Reading side-chain swaps in a nanobody against a nucleotidyltransferase-like protein

The target is a nucleotidyltransferase-like protein from Pseudomonadota: MTTRLPEERIVAFLQAALQQPPELLGVWLFGSQANGHANAGSDVDLAVLVAGKVDTVRLWEVGQALATELDLDVDLLDLRAASTVTQYQVITTGRRLWQKDAQAALYESAILSDKTELDAARRELLMEVREQGRVYGKP

The starting binder is a nanobody, numbered sequentially rather than by an antibody scheme: EVQLVESGGGLVQPGRSLTLSCAASGFISSSFVMGWYRQAPGKQRELVAAIFRERGVYADSVKGRFTISRDNAKNSIYLQMNSLRPEDTALYYCAALDDDEPGNLYWGQGTQVTVSS

This is the structural model for those sequences.
Amino acid sequence: MTTRLPEERIVAFLQAALQQPPELLGVWLFGSQANGHANAGSDVDLAVLVAGKVDTVRLWEVGQALATELDLDVDLLDLRAASTVTQYQVITTGRRLWQKDAQAALYESAILSDKTELDAARRELLMEVREQGRVYGKP
Amino acid sequence: EVQLVESGGGLVQPGRSLTLSCAASGFISSSFVMGWYRQAPGKQRELVAAIFRERGVYADSVKGRFTISRDNAKNSIYLQMNSLRPEDTALYYCAALDDDEPGNLYWGQGTQVTVSS
């Protein structure tokens, strides 16, 4: 029997743990738990949006406390501190479990815009490398 | 302090077009993401379109019909709404968020769009 992830408990735990500055603004589930490929032992991959800066050690401690609560391994990341590629993966392959208000969707939109800009810049650079290699006869 | 003022709403027939405008006063920098939300009676407020820097993102329900644009000189964003449908009827809100300092979401007062035959 597959065990359902207790998403409401996860959100409540994170709200309690991050209610002080920096304030919790949103929670995303991603990875195997979000895509339906999870089994009883699967890690729980979570990302949070907070107001301001969250200490990396504190966030790790919150993740470990949640892992104890769930009896599962938990990876908890700060969405704003993650790379653009990771941010994009979280919002496009995962799902939003909770938001404080409507701003999470606007923030997701900014991530999508940044990823599009990154892809355009990479494409341009790769085209220059291919053209330079062709001029020099490189395969 | 940022203040947002929407205009351009109204009553239109299905299939027609409207342009919504949102003028911002106060400081708006390039780190701000701006967008349009809408709220139909009995529904939750939903993001319709957003623009960050020069790139727009759209809800699936409006892709291909709505276009968001930004005029930095006028400190304004626009929503061009084409091929309007009765389900687009809602109160439309302009919103702004500083991507560098999330936590403070700014809202306009809203402008009503009613699509009715």

However plausible they look, the structures and binding effects here are computed, not measured.

Problem: Tag the variant that swaps binder glycine 35 to arginine as better, worse or tied with the start.

Solution: Far worse in predicted binding, so the start remains the current lead. Gly35, in CDR1, only grazes target Leu106, and with arginine there the binder cannot be placed reliably. A long, charged side chain probably finds no room where glycine has just a hydrogen.

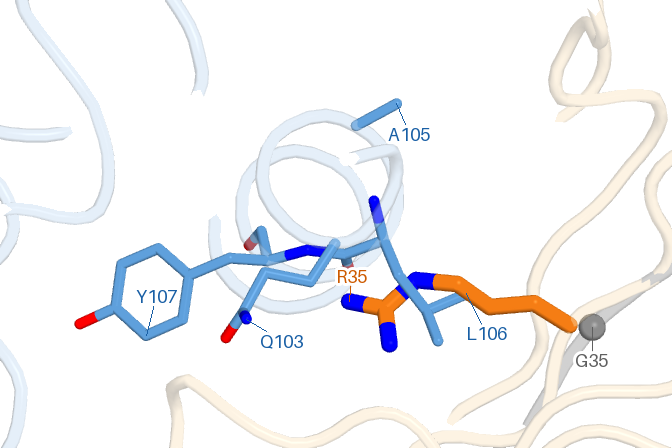
Glycine 35 to arginine, overlaid on the earlier pose, with the old residue gray, the new one orange, and target Gln103, Ala105, Leu106 and Tyr107 blue. Here and below, any dashes link polar atoms that lie close in one sampled model; the discussion ignores those that don't recur across predictions.

Problem: How does binding shift, if at all, with binder glycine 35 to tyrosine plus aspartate 99 to isoleucine?

Solution: Predicted binding shifts sharply downward. In the current lead, CDR3's Asp99 rests against target Tyr107, but the variant yields no trustworthy complex to compare. Neither swap is isolated, though crowding at position 35 would fit both this result and the arginine one.

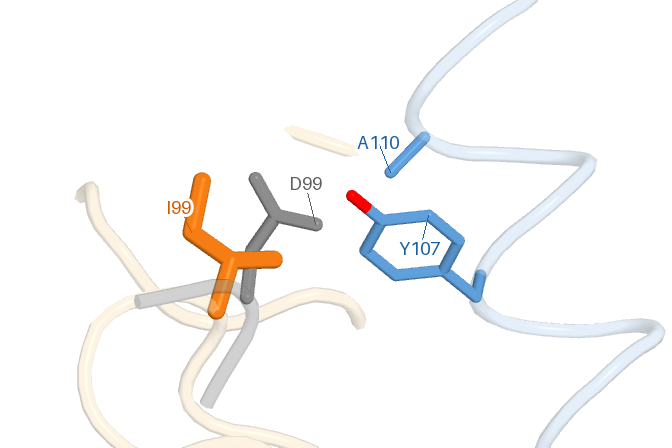
Aspartate 99 to isoleucine, overlaid on the earlier pose, with target Tyr107 and Ala110.

Problem: Suppose we change binder glutamate 101 to aspartate. What happens to binding?

Solution: Predicted binding increases greatly, and this variant becomes the current lead. The CDR3 side chain keeps its charge and shortens by a carbon, only brushing target Arg80 before and after. Elsewhere, binder Val57 gains contact with target Ser109. These small changes do not explain so large a gain.

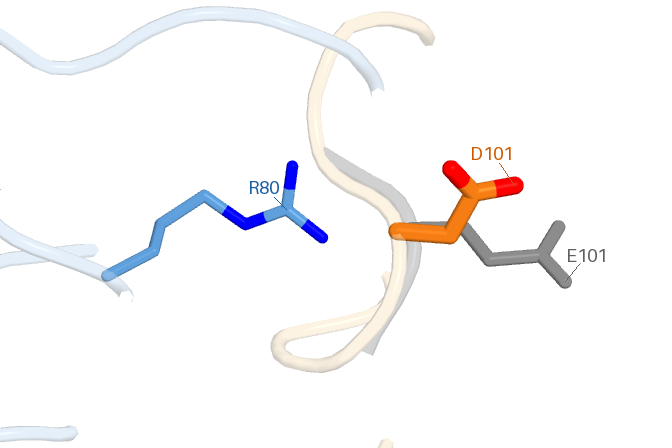
Glutamate 101 to aspartate, with target Arg80.

Problem: True or false? Swapping binder valine 57 to asparagine leaves binding about equal to the current lead's.

Solution: False; the variant is predicted to bind better, and the swap is kept. Val57, in CDR2, lies against target Ser109 and Leu112. Asparagine preserves the Leu112 contact while hydrogen bonding to the backbone of target Ser109 and to Ser113. Its amide seems to suit this partly polar stretch of helix, making bonds that valine's side chain cannot.

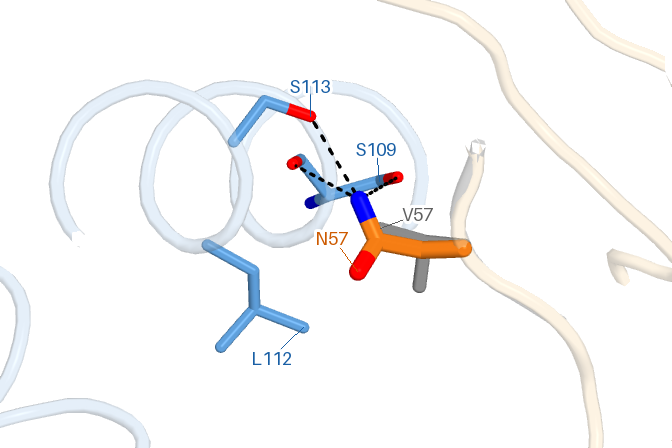
Valine 57 to asparagine, with target Ser109, Leu112 and Ser113.

Problem: Imagine a binder that differs from the current lead only by glutamate 54 to glycine. How would its affinity compare?

Solution: Predicted affinity is comparable, and the current lead stays. Neither residue keeps a steady contact with the target from this CDR2 position, which may be why removing the side chain matters little.

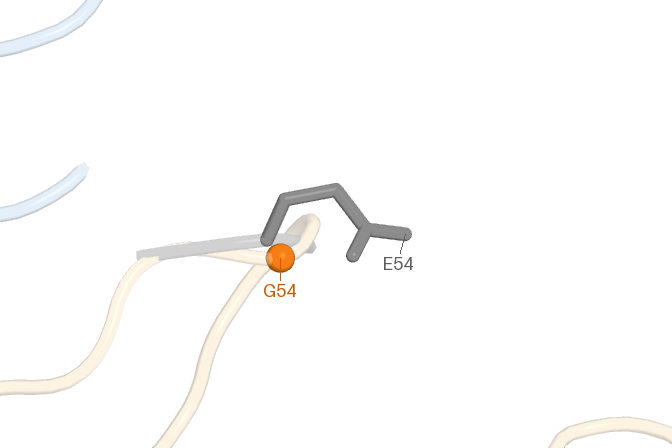
Glutamate 54 to glycine, with no target residue near enough to draw.

Problem: Better, worse or tie: which describes binder valine 33 to tyrosine together with glycine 103 to leucine?

Solution: Far worse, by prediction. Val33 in CDR1 nestles against target Leu106 and Ala110, while the backbone of Gly103 in CDR3 hydrogen bonds to target Gln103. The variant has no dependable docked arrangement. Both swaps add bulk where the chains meet, so either could be responsible.

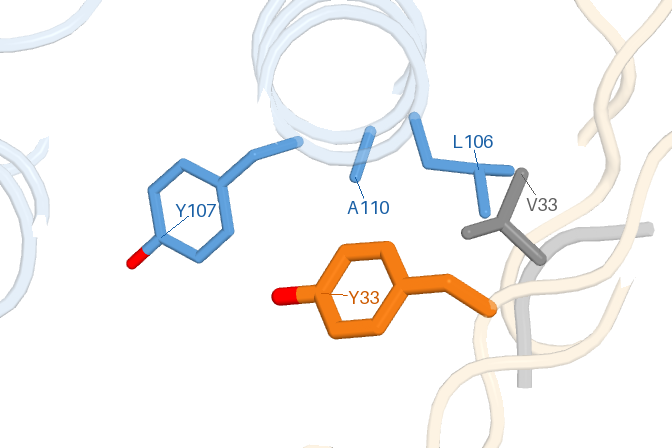
Valine 33 to tyrosine, with target Leu106, Tyr107 and Ala110.

Problem: Can you tell which way binding shifts, if at all, with binder leucine 105 to histidine?

Solution: It is predicted to shift far downward. Leu105 in CDR3 sits against target Ala102 and Gln103, and with histidine the binder's placement becomes uncertain. A flat, polar ring is probably a poor substitute for leucine's branched hydrocarbon on this patch of helix.

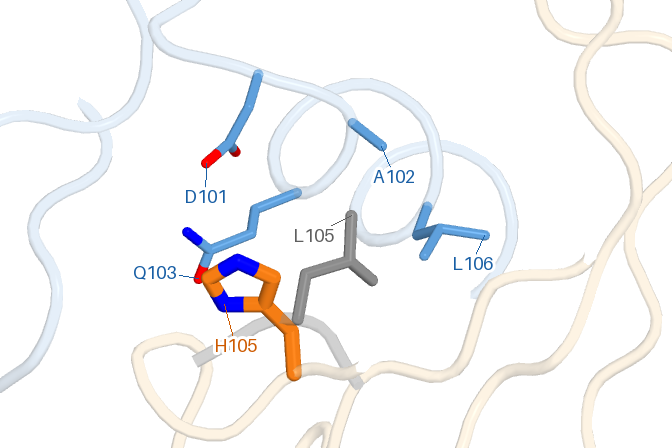
Leucine 105 to histidine, with target Asp101, Ala102, Gln103 and Leu106.

Problem: Say we swap binder alanine 96 to lysine. What happens to binding?

Solution: Computed binding decreases steeply. Ala96 in CDR3 has only glancing contact with target Leu106, yet the lysine variant finds no convincing fit. As at position 35, a small residue may be valuable for the space it leaves beside a nonpolar part of the target.

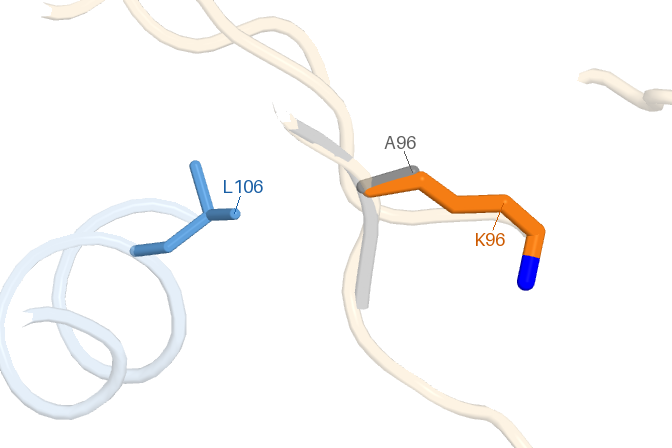
Alanine 96 to lysine, overlaid on the earlier pose, with target Leu106.

Problem: Claim: a binder with aspartate 100 to glutamate and leucine 105 to serine binds about as well as the current lead. True or false?

Solution: False; its predicted binding is far worse. CDR3 position 100 keeps its hydrogen bond to target Arg80, which uses the binder's backbone. Ser105 still meets target Gln103 but no longer reaches Ala102, and binder Gly103 loses its backbone bond to target Gln103. Given the histidine result, losing leucine is the likelier cause, although this pair cannot prove it.

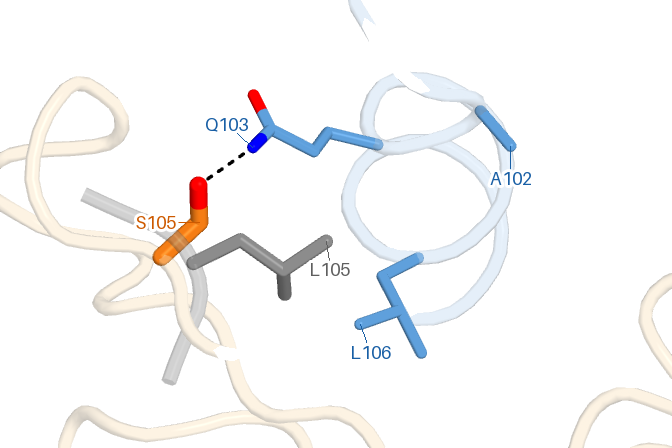
Leucine 105 to serine, with target Ala102, Gln103 and Leu106.

Problem: Picture the current lead altered only by valine 33 to threonine. How would its affinity compare?

Solution: Predicted affinity is lower. Threonine holds on to target Leu106 but gives up Ala110. Elsewhere, binder Pro102 loses a contact with target Tyr107, and binder Asp99 no longer sits near the like charge of target Asp114. Threonine is shaped like valine with a hydroxyl replacing a methyl, so the patch apparently prefers a wholly nonpolar partner.

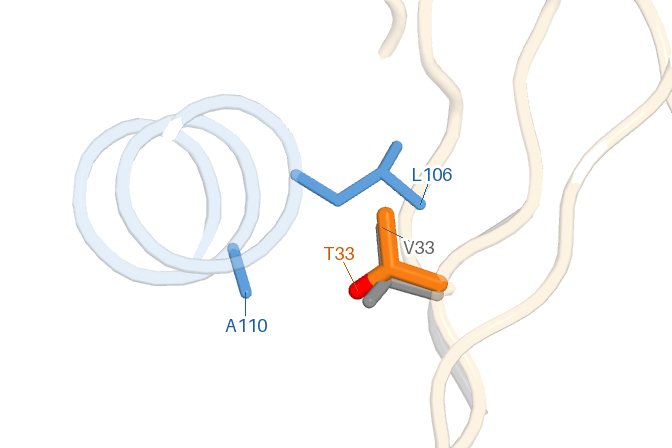
Valine 33 to threonine, with target Leu106 and Ala110.

Problem: Tag the variant with binder valine 33 to tryptophan: better, worse or tie.

Solution: Far worse in modelled binding. Valine's fit against target Leu106 and Ala110 gives way to a complex too uncertain to interpret. Being hydrophobic is evidently not enough here, and tryptophan's double ring is probably too large.

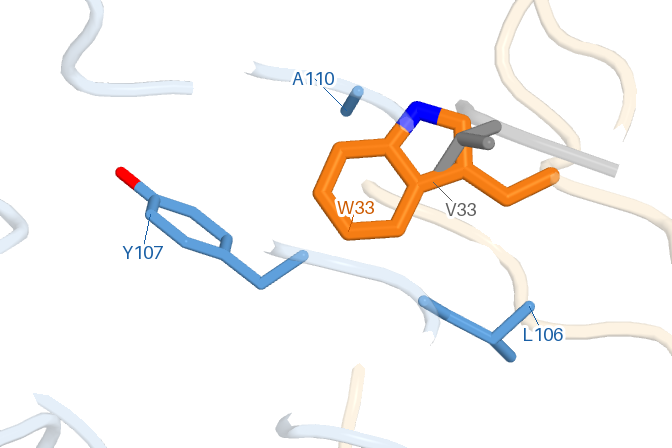
Valine 33 to tryptophan, with target Leu106, Tyr107 and Ala110.

Problem: Does binding shift with binder arginine 55 to threonine plus aspartate 99 to valine, and if so, how?

Solution: Predicted binding shifts upward, and both swaps enter the current lead. Arg55 in CDR2 forms a salt bridge with target Glu117. Threonine instead lies against Glu117 and hydrogen bonds to it through both side chain and backbone, while keeping the contacts with target Ser113 and Thr116. The backbone of binder Glu54 now bonds to that glutamate too.

Meanwhile, binder Val99 still leans on target Tyr107 but removes a negative charge from beside target Asp114. Closer hydrogen bonding, relief of repulsion or both could account for the gain.

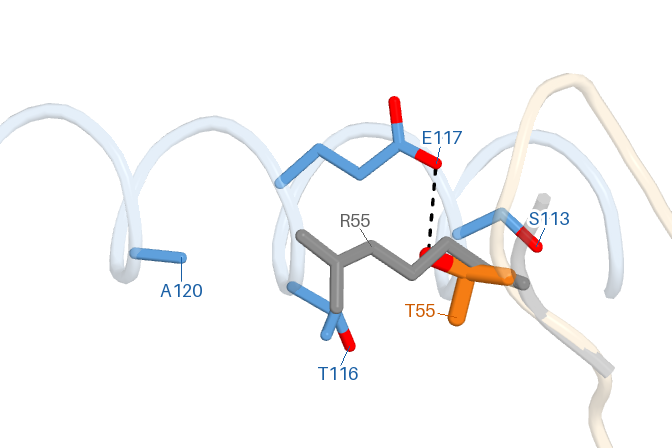
Arginine 55 to threonine, with target Ser113, Thr116, Glu117 and Ala120.

Problem: Suppose the binder takes valine 33 to leucine and leucine 105 to glutamine. What happens to binding?

Solution: It decreases greatly in the prediction, despite new contacts. Leu33 adds target Ser109 to Leu106 and Ala110, and Gln105 trades contact with target Ala102 for a hydrogen bond to target Asp101. However, binder Thr55 loses its whole hold on target Glu117. The swaps may seat the binder differently, though their effects cannot be separated.

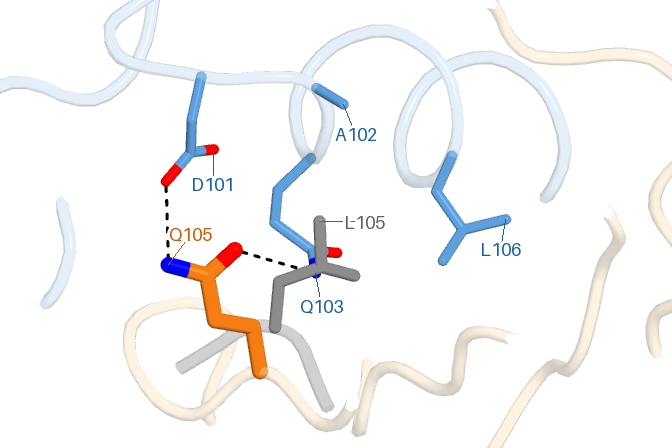
Leucine 105 to glutamine, with target Asp101, Ala102, Gln103 and Leu106.

Problem: Claim: the current lead and its asparagine 104 to aspartate variant bind about equally. True or false?

Solution: True, about equally by prediction, and the swap is not carried forward. Either CDR3 residue merely skims target Gln103, so the added charge seems to have little to act on.

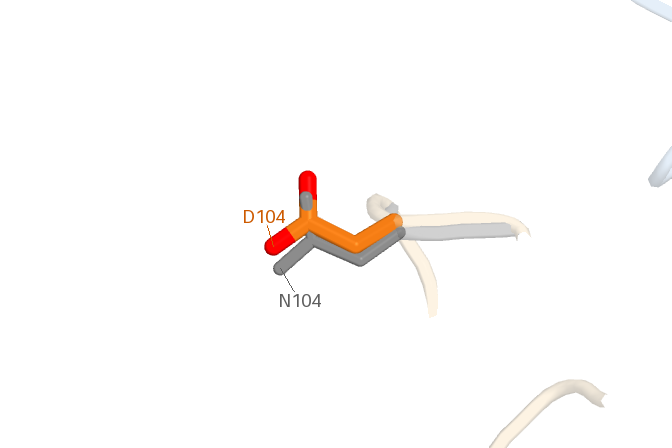
Asparagine 104 to aspartate, with no target residue close enough to show.

Problem: Imagine the current lead with methionine 34 to tyrosine and proline 102 to tryptophan. How would its affinity compare?

Solution: Expected affinity is far lower. CDR1 position 34 hardly reaches target Leu106 either way. In CDR3, Trp102 keeps proline's contact with target Arg80 but exchanges Leu25 for Tyr107. Binder Arg53 gains a salt bridge to target Glu117, while binder Glu54 and Thr55 lose their backbone bonds to it and Thr55 no longer rests against it. Either large ring might disturb the fit as far away as CDR2.

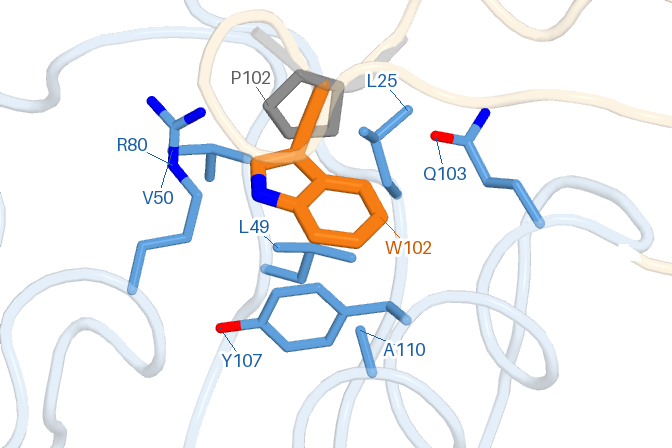
Proline 102 to tryptophan, with target residues including Leu25, Arg80 and Tyr107.

Problem: Choose better, worse or tie for binder arginine 53 to phenylalanine with asparagine 57 to phenylalanine.

Solution: Worse in predicted binding. Arg53 in CDR2 forms a salt bridge with target Asp114, which phenylalanine scarcely contacts. Phe57 covers target Ser109 and Leu112 but lacks asparagine's hydrogen bonds. The backbone bonds from binder Glu54 and Thr55 to target Glu117 also disappear. Lost polar pairing is a plausible cause, though neither swap is tested alone.

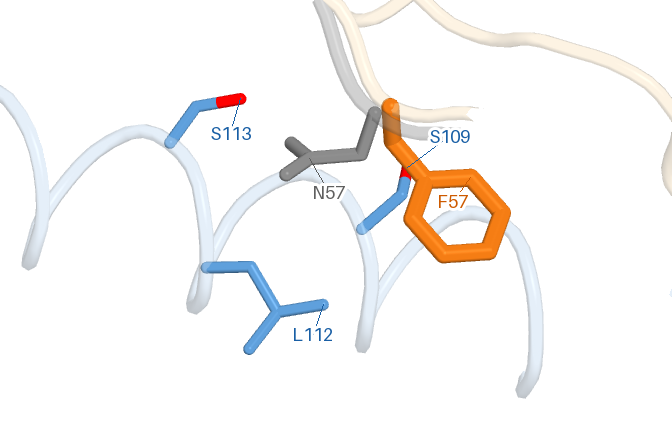
Asparagine 57 to phenylalanine, with target Ser109, Leu112 and Ser113.

The best design overall carries arginine 55 to threonine, valine 57 to asparagine, aspartate 99 to valine and glutamate 101 to aspartate. It is predicted to bind far better than the start, with a confidently modelled interface.

Its sequence is: EVQLVESGGGLVQPGRSLTLSCAASGFISSSFVMGWYRQAPGKQRELVAAIFRETGNYADSVKGRFTISRDNAKNSIYLQMNSLRPEDTALYYCAALDVDDPGNLYWGQGTQVTVSS

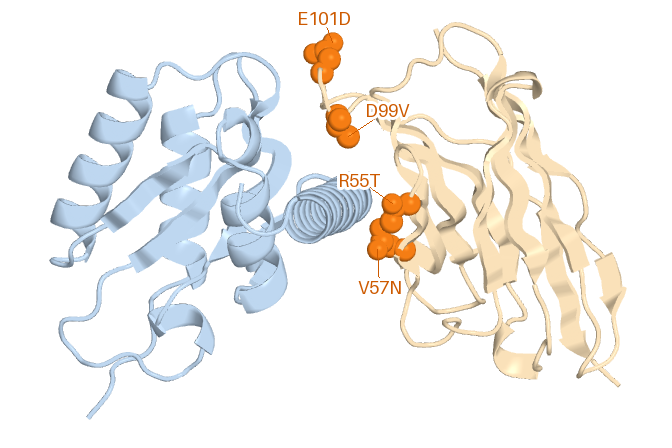
The final complex, with the target pale blue, the binder pale orange and side chains that differ from the start as orange spheres.

The predictions favor a binder that matches the changing chemistry along the target's helical face. From target Ala102 to Ala110, that means nonpolar and aromatic side chains: binder Val33, Leu97, Val99 and Leu105, supported by framework Tyr37, Leu47 and Trp107. Toward target Ser113, Asp114 and Glu117, it means polar partners around binder Phe52: a positive charge at 53, an amide at 57 and threonine at 55, the last favored in combination with Val99. Binder Asp100, Pro102 and Gly103 supply further CDR3 contacts, and aspartate is strongly preferred to glutamate at binder position 101, for unclear reasons.

The predictions tolerate glycine at binder position 54 and aspartate at 104. They argue against large residues at 35 and 96, polar or bulky replacements for Val33, polar replacements for Leu105, and combinations that loosen CDR2's hold on target Glu117.